# Side-chain swaps in a minibinder for an Aeromonas PilZ protein

The target is a PilZ domain-containing protein from Aeromonas.

Target sequence: MESQTIHSSFTSRKERVDSVFPIGYDSRRHRRFTLAGGGYTVMCEYNGRLLDCIRPMLQVIVRDISIGGAGLLSKKNLAAGRHLLIPSPHTSTLVKARVVYCANDQLFPTLFRIGVKWCQYPSSQLFYEWEMYITKQEKSHFHEQHSQLIAAHL

Starting binder: SIEEKKIINELGVNQPDPEMQQLLLDNYELYLKRRQEQIKTSKYPKEEQAELDIKIKLFKKAKKIVAIQRAQQ

Structure prediction before any mutation:
Amino acid sequence: MESQTIHSSFTSRKERVDSVFPIGYDSRRHRRFTLAGGGYTVMCEYNGRLLDCIRPMLQVIVRDISIGGAGLLSKKNLAAGRHLLIPSPHTSTLVKARVVYCANDQLFPTLFRIGVKWCQYPSSQLFYEWEMYITKQEKSHFHEQHSQLIAAHL
Amino acid sequence: SIEEKKIINELGVNQPDPEMQQLLLDNYELYLKRRQEQIKTSKYPKEEQAELDIKIKLFKKAKKIVAIQRAQQ
């Protein structure tokens, strides 16, 4: 039987708000890894209307990733529940993700910060495609998580 | 410092797409201008200004690095 221990307040002091994501985004189950260079820029496909012969495209910056999802910056507001097809950085494999939140970004005021969840967990191989983009400071933790995925046969 | 390197990374200093790099820098500059205006009516203007001055200094450093990089292309 698991129990949740109530934690201390997020607001005990004036926080440095500049890089804080909305609380619901962080996906409490998975570590996020920050990408180098301010993120990886990619063209995503909308997956909203199946009868559409035209697939609308959206340019996003992938700011961070985890085995459960990703953090994005976008010029466009996307409603929660929308789907995106995000190409992986090496093989361009289209990975389906669902928008779980979208909010104005504090540090980049003309952009929206978007949290997405992968519709299914990526394979260890697909997850590892991001390794070359992970910041140097986080690569060892990334490799540890990748090893855990391999050990769990994912 | 490690914290300074993290902020510089978030600003996109090493972003290979120059359009996206400029987008991040322009937006952060807008953020700094908004913060400077907000401090005028804040409860702790002296402390908030000190924090903002650090960010402005780091932003200027990031722009300088980008300018050097672009001059070398």
């Amino acid at each position: 039987m698991e129990s949740q221990t109530i934690h201390s307040s997020f607001t005990s002091r004036k926080e440095r708000v500049d890089s804080v994501f909305p609380i619901g985004y962080d996906s409490r189950r998975h570590r996020r890894f920050t990408l180098a260079g301010g993120g990886y820029t990619v063209m995503c496909e909308y997956n909203g209307r199946l009868l559409d012969c035209i697939r609308p495209m959206l340019q996003v910056i992938v700011r961070d990733i985890s085995i459960g999802g990703a953090g994005l910056l976008s010029k466009k507001n996307l409603a929660a529940g929308r789907h995106l097809l995000i190409p992986s950085p090496h093989t361009s494999t289209l990975v389906k993700a669902r928008v779980v939140y979208c909010a104005n970004d504090q540090l980049f005021p003309t952009l929206f910060r978007i949290g997405v969840k992968w519709c299914q967990y990526p394979s260890s191989q697909l997850f590892y495609e991001w390794e070359m983009y992970i910041t140097k400071q986080e690569k060892s933790h990334f490799h540890e998580q990748h090893s855990q995925l391999i050990a769990a046969h994912l | 410092s490690i914290e300074e390197k993290k902020i510089i990374n978030e600003l996109g200093v090493n972003q290979p797409d120059p359009e996206m790099q400029q987008l991040l820098l322009d937006n952060y500059e807008l953020y700094l201008k908004r913060r400077q205006e907000q401090i005028k009516t804040s409860k702790y203007p002296k402390e908030e200004q000190a924090e903002l001055d650090i960010k402005i200094k780091l932003f200027k450093k990031a722009k300088k690095i980008v300018a050097i990089q672009r001059a070398q292309q």

Every structure and every shift in binding described here is a computed prediction, and none has been checked by experiment.

## The binder's third helix

The first mutant, K60Q, ranks about the same as the starting design. Neither lysine nor glutamine at this position in the binder's third helix makes lasting contact with the target, which probably explains why losing the charge matters so little. The starting sequence remains the working design.

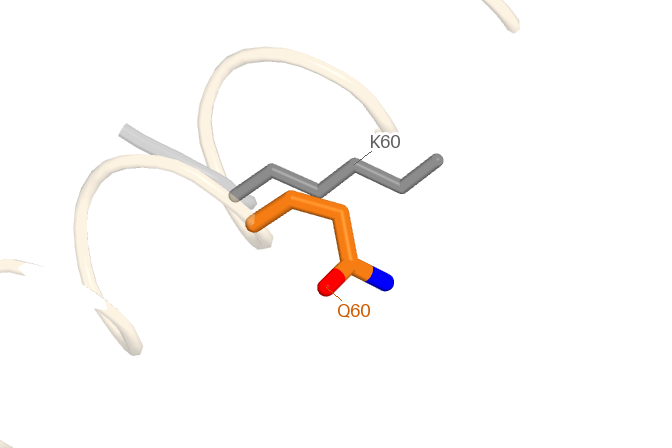
K60Q, with the old side chain in gray and the new one in orange; target residues, blue in these close-ups, are too distant to be drawn here. In every panel, a dashed line is a polar contact in that particular model; only those that persist from model to model count as bonds in the text.

## The second helix and the target's Phe108 loop

K5W with L23V ranks far worse. The binder's Lys5 only grazes target Gln137, whereas its Leu23 rests against target Lys75 and Leu111. The model cannot place the mutant with confidence. Valine may be too short to span that gap, though the tryptophan could share the blame.

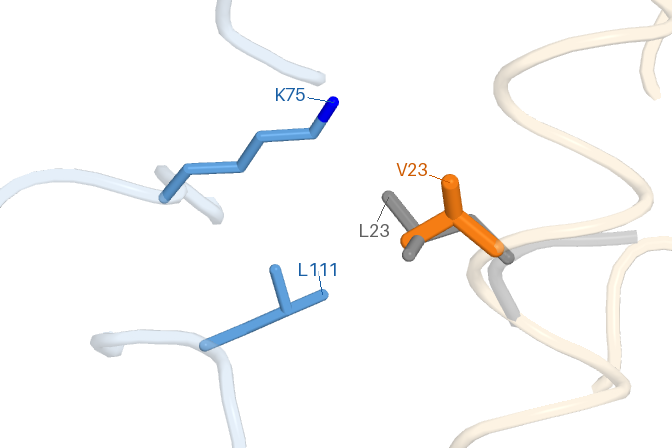
L23V beside the target's Lys75 and Leu111.

With G12F and Y28L, predicted affinity falls sharply. In the working design, Gly12 of the first helix brushes target Gly37 and Gly38, and Tyr28 of the second leans on target Leu107. One swap adds an aromatic ring and the other removes one. No reliable complex emerges to show which matters.

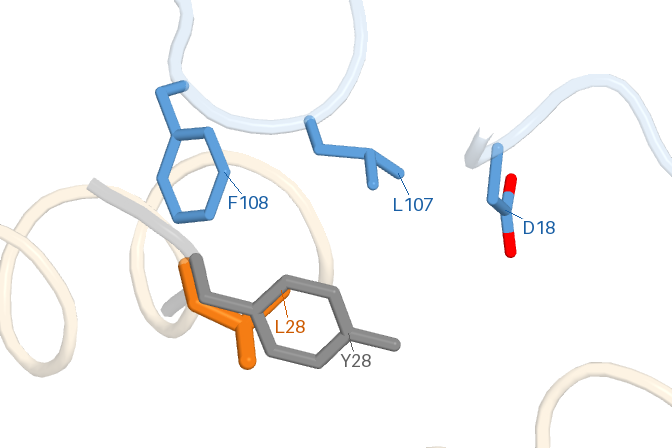
Y28L laid onto the earlier design's pose, with target Asp18, Leu107 and Phe108.

Pairing D17Y with L24E makes binding much less likely, by the model. The binder's loop residue Asp17 lies just within reach of target Thr41 and Gln59, while its Leu24 nestles against target Ile61 and Phe108. The mutant has no convincing pose. Burying a carboxylate against those nonpolar side chains is a plausible cost, although it cannot be separated from the effect of the tyrosine.

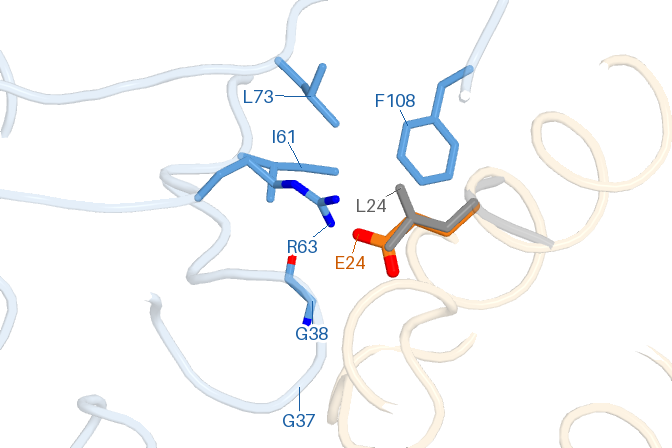
L24E laid onto the earlier design's pose, with target Gly37, Gly38, Ile61, Arg63, Leu73 and Phe108.

L23G on its own is predicted to be very harmful. Glycine removes the side chain that meets target Lys75 and Leu111, and it also tends to loosen helices. Either effect could explain why the binder no longer finds a well-defined position.

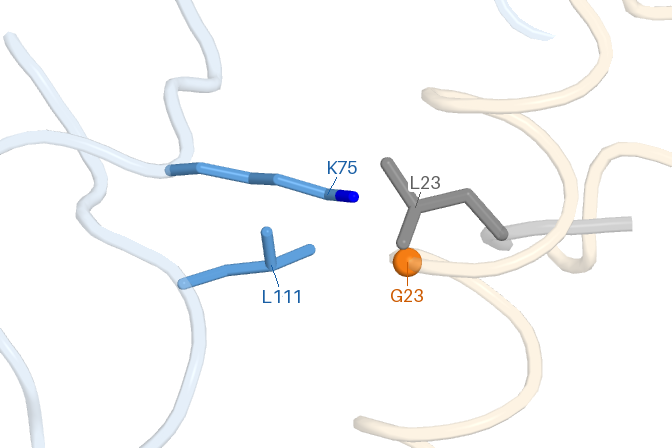
L23G with the target's Lys75 and Leu111.

The mutant combining L23A and L30V ranks far worse, again without a trustworthy pose. Both swaps shorten binder leucines, one touching target Lys75 and Leu111, the other target Pro109. Alanine suits a helix well, so the results at position 23 together suggest a need for nonpolar bulk, though L30V may also contribute here.

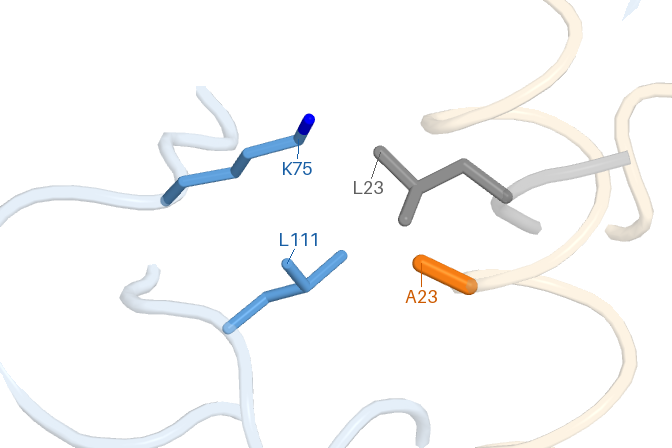
L23A next to target Lys75 and Leu111.

## The first helix and the target's glycine loop

G12L raises predicted affinity by a wide margin. Where the binder's glycine only skimmed target Gly37 and Gly38, leucine reaches the ring of target Phe108, and the pose shifts. The binder's Ile7 now meets target Leu107 and Phe108, and its Glu10 meets Ala36. Its Asn9 gives up contact with target Ala36 and hydrogen bonds to the backbone of Leu35 and Gly37. The added nonpolar contact seems to outweigh those bonds, and this mutant becomes the working design.

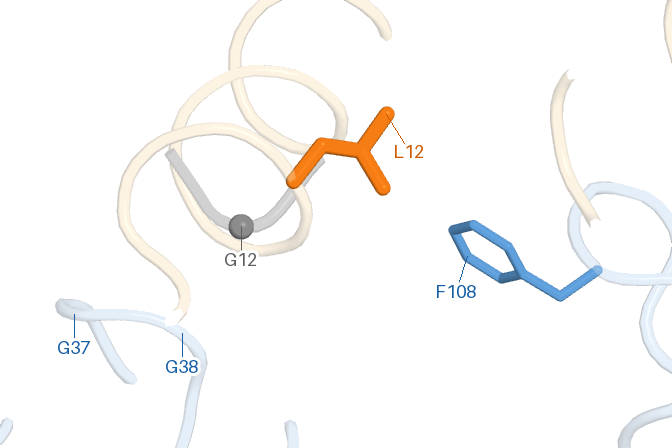
G12L with the target's Gly37, Gly38 and Phe108.

I7M ranks far worse. The binder's isoleucine touches target Leu107 and Phe108, while methionine keeps Leu107 but trades Phe108 for Gly38. Nearby, binder Glu10 loses its hydrogen bonds to the backbone of target Gly37 and Gly38. New contacts, including binder Leu11 with target Ile61, do not compensate. The longer, more flexible side chain may change how the helix sits against the glycine loop.

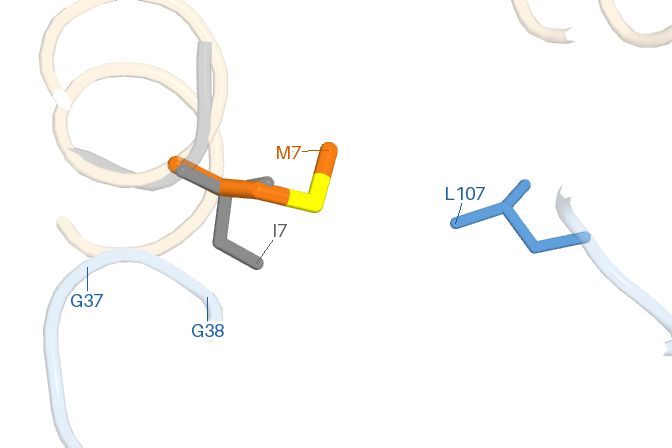
I7M with target Gly37, Gly38 and Leu107, the old binder laid onto the new pose.

Together, K5F and L23I are predicted to be helpful. Binder position 5 has no stable contact before or after. Leu23, which in the shifted pose touches only target Lys75, becomes an isoleucine that also reaches Leu111. The first helix adjusts too: Ile7 moves from target Leu107 and Phe108 to Thr34, Ile8 takes up Leu107, and Glu10 moves from Ala36 to Gly37. Isoleucine offers leucine's bulk in a different shape and may fit better, but neither swap is tested alone. Both enter the working design.

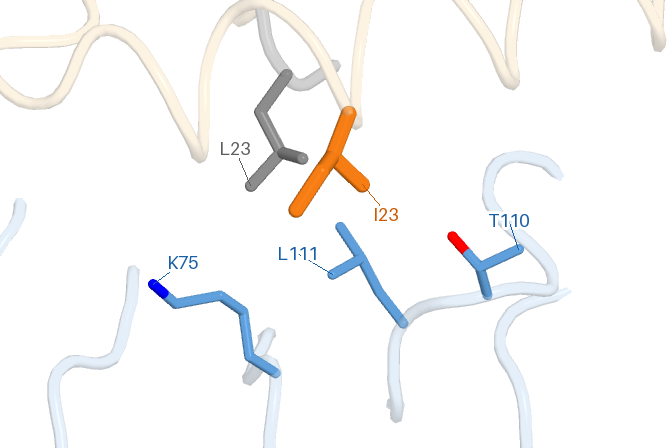
L23I near the target's Lys75, Thr110 and Leu111.

L12N brings a steep fall in predicted affinity. The binder's Leu12 lies against target Phe108, and with asparagine the model finds no dependable arrangement. The two side chains are similar in size, which suggests that a polar amide is a poor substitute for hydrocarbon beside this ring.

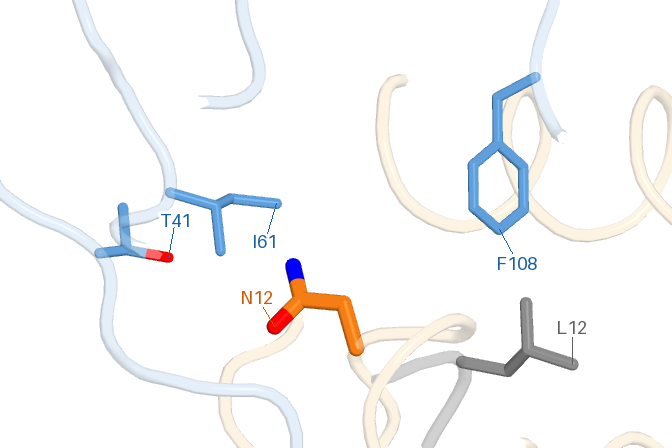
L12N laid onto the earlier design's pose, with target Thr41, Ile61 and Phe108.

## Around the target's Leu107 and Phe108

Y28F with Y31S ranks far worse. The binder's Phe28 keeps the tyrosine's contact with target Phe108 and adds Leu107. Its Ser31 still touches Leu107 and gains a hydrogen bond to that residue's backbone. Further away, binder Asp17 exchanges a salt bridge with target Lys75 for a hydrogen bond to Gln59, and binder Met20 and Leu24 both leave target Leu111. Those losses, or the missing ring at position 31, may outweigh the local gains.

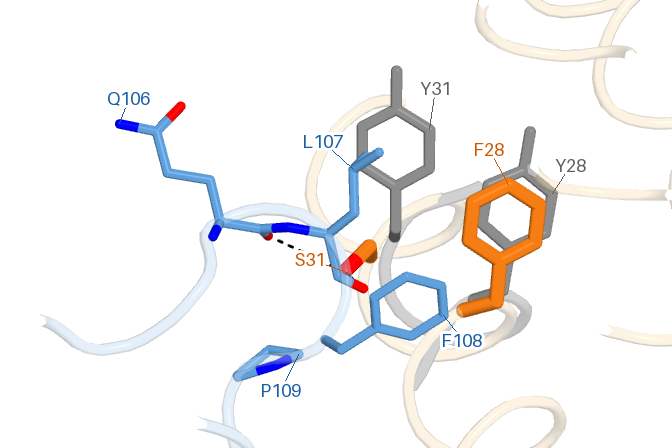
Y31S and Y28F with the target's Gln106, Leu107, Phe108 and Pro109.

By the model, the I8A mutant is much less likely to bind. The binder's Ile8 touches target Leu107, whereas the small alanine sits against Phe108. Binder Leu30 gains target Pro109, but Pro16 loses target Thr41, Met20 loses target Ile61, and the salt bridge from Asp17 to target Lys75 breaks. In this sequence, trimming the side chain appears to disturb contacts well beyond it.

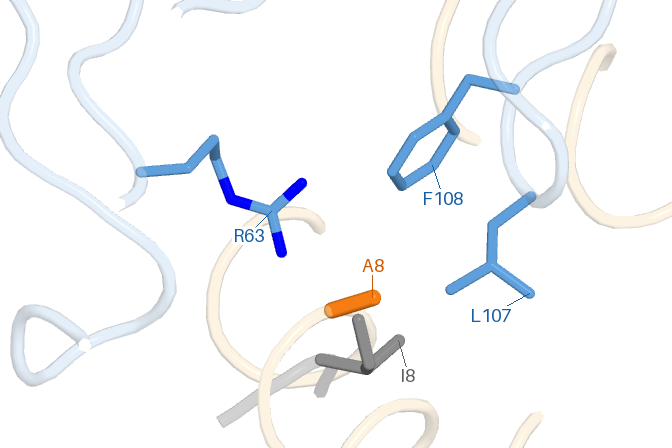
I8A with target Arg63, Leu107 and Phe108.

Combining L12F and Y28L lowers predicted affinity greatly. The binder's Leu28 holds on to target Phe108 as the tyrosine did, but Phe12 makes no lasting contact where leucine met that same ring. Binder Ile8 picks up Phe108, while Ile7 leaves target Thr34, Leu24 leaves target Leu111, and Asp17 moves from target Lys75 to Gln59. Phenylalanine may fit poorly at position 12, though it is only ever tried alongside Y28L.

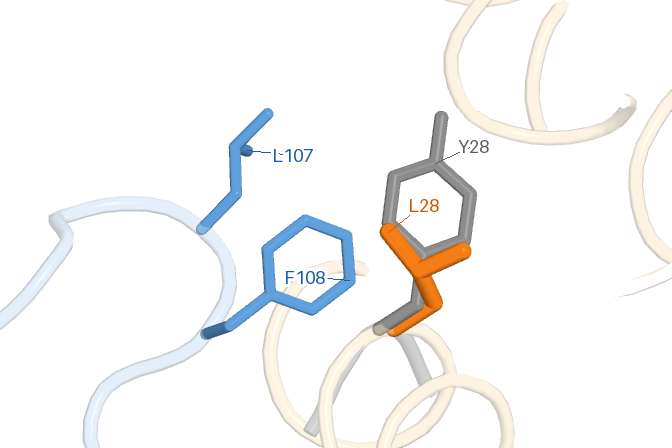
Y28L beside the target's Leu107 and Phe108.

## Along the target's strands

Q15M with E19W is predicted to be very harmful. In the binder's loop, Gln15 only grazes target Thr41 and Ile61, and methionine makes firmer contact with Ile61. In the second helix, Glu19 has a salt bridge to target Lys75 that tryptophan replaces with nothing. Binder Asp17 loses its own bridge to Lys75, and Leu11 comes off target Ile61. New contacts with target Gln59 and Pro109 apparently cannot offset this, so the added hydrophobicity brings no net benefit.

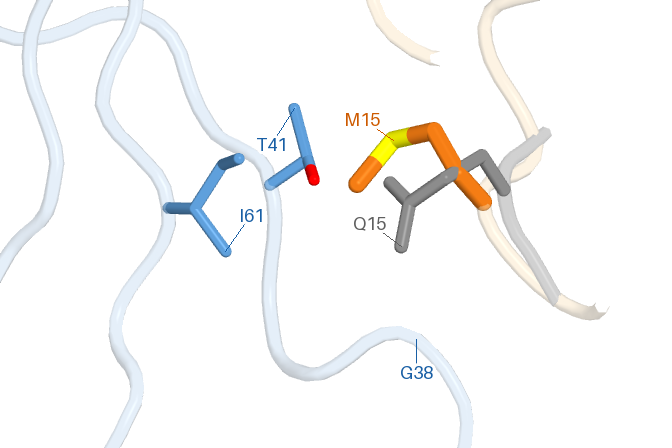
Q15M with target Gly38, Thr41 and Ile61, the old binder laid onto the new pose.

The mutant carrying E3D and L24W ranks far worse and cannot be placed reliably. The binder's Glu3 has only a glancing contact with target Thr135 and Gln137, while its Leu24 is tucked against target Phe108 and Leu111. Crowding by the large tryptophan seems a likelier cause than shortening a peripheral acid, though the pair leaves this open.

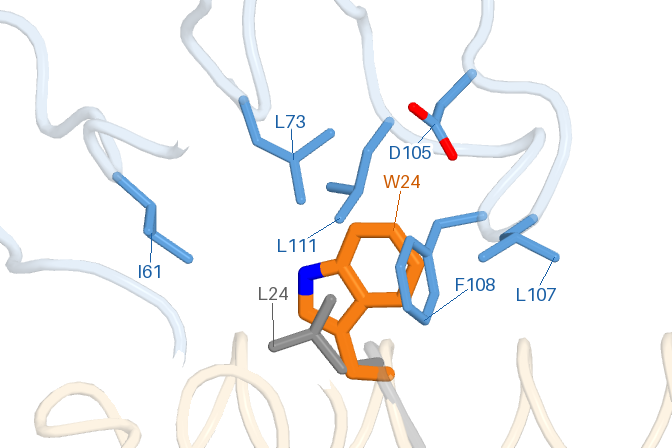
L24W laid onto the earlier design's pose, with target Ile61, Leu73, Asp105, Leu107, Phe108 and Leu111.

Predicted affinity falls with L11Y and R34L. The binder's Leu11 touches target Gly38, Ile61, Arg63 and Phe108, and tyrosine keeps all but Phe108. Binder Leu34 reaches target Pro109, which the arginine did not, and Leu30 and Tyr31 join it there. Meanwhile binder Ile7, Glu10 and Pro16 lose target Thr34, Gly37 and Thr41, respectively. Extra contact at Pro109 seems not to repay the looser fit of the first helix.

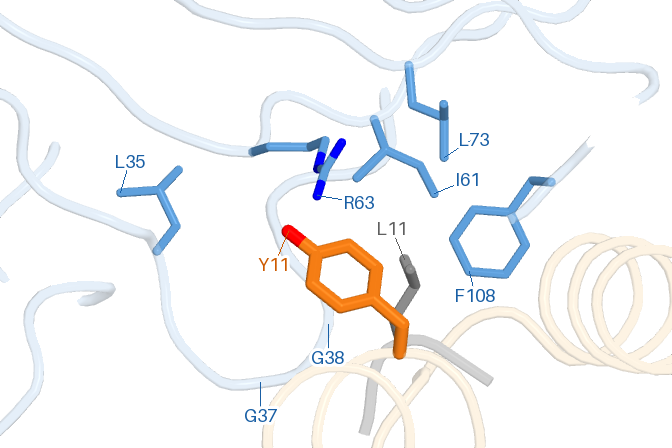
L11Y with the target's Leu35, Gly37, Gly38, Ile61, Arg63, Leu73 and Phe108.

L24R alone makes binding far less likely in the model, which finds no credible pose. It puts a long, charged side chain where the binder's leucine meets target Phe108 and Leu111. Along with the glutamate and tryptophan mutants, this suggests a snug nonpolar site that tolerates neither charge nor much extra bulk.

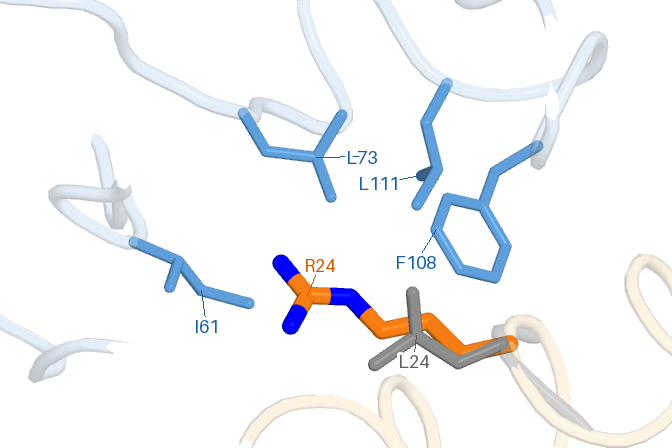
L24R laid onto the earlier design's pose, with target Ile61, Leu73, Phe108 and Leu111.

## Where the two helices meet Phe108

I8A with Y28L ranks better. The binder's Ala8 touches target Phe108 instead of Leu107, while Leu28 covers both, where the tyrosine reached only Phe108. Binder Leu30 gains target Pro109. Binder Pro16 loses target Thr41, and both Asp17 and Glu19 lose their salt bridges to target Lys75.

Since I8A alone is predicted to be very harmful, its effect evidently depends on position 28. Leu28 may take over the Leu107 contact that Ile8 gives up, and this time binder Met20 stays on target Ile61. Y28L is never tested by itself, so the gain belongs to the pair, and both swaps are kept.

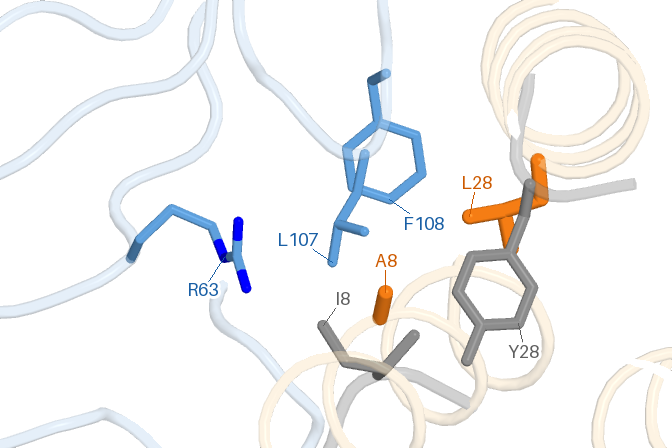
Y28L and I8A with target Arg63, Leu107 and Phe108.

## What this target wants from a binder

That last mutant is the best design overall. It carries K5F, I8A, G12L, L23I and Y28L, ranks far better than the start, and has a confidently predicted interface.

Final binder: SIEEFKIANELLVNQPDPEMQQILLDNLELYLKRRQEQIKTSKYPKEEQAELDIKIKLFKKAKKIVAIQRAQQ

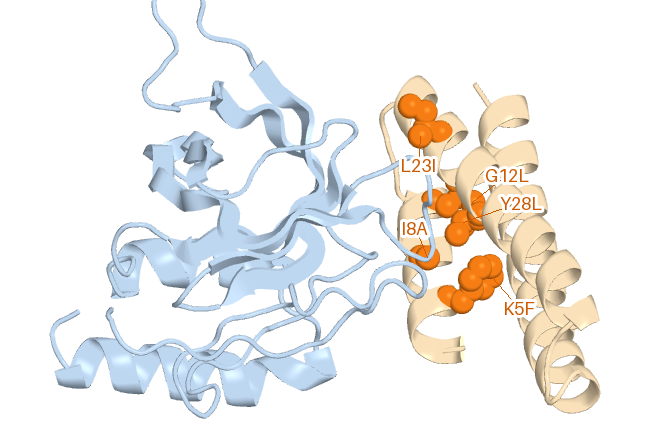
The final complex, with the target in pale blue, the binder in pale orange and the side chains that differ from the start as orange spheres.

The predictions favor medium-sized aliphatic side chains around the target's loop from Leu107 to Leu111. Binder Leu11, Leu24 and Leu28 surround Phe108, with Ala8 favored only in partnership with Leu28. Binder Ile23 covers target Leu111, Leu30 covers Pro109, and Tyr31 covers Leu107. Leu11 and Met20 extend this surface onto target Ile61. Position 7 does better with isoleucine than methionine. Position 12 prefers leucine among the residues tried, although its direct contact with Phe108 is not evident in the final model.

Polar contacts complete the modelled interface. Binder Asn27 hydrogen-bonds to target Thr110, Gln15 to Thr41 and Asp17 to Gln59, while the backbone of Leu11 pairs with that of target Gly37. Salt bridges to target Lys75 appear dispensable.

The predictions argue against charge or a large ring at binder position 24, side chains smaller than leucine at 23, and asparagine or phenylalanine at 12, though several of these were tried only in pairs. They also favor judging swaps around target Phe108 in combination, because a side chain that ranks poorly alone can be part of a better-ranked pair.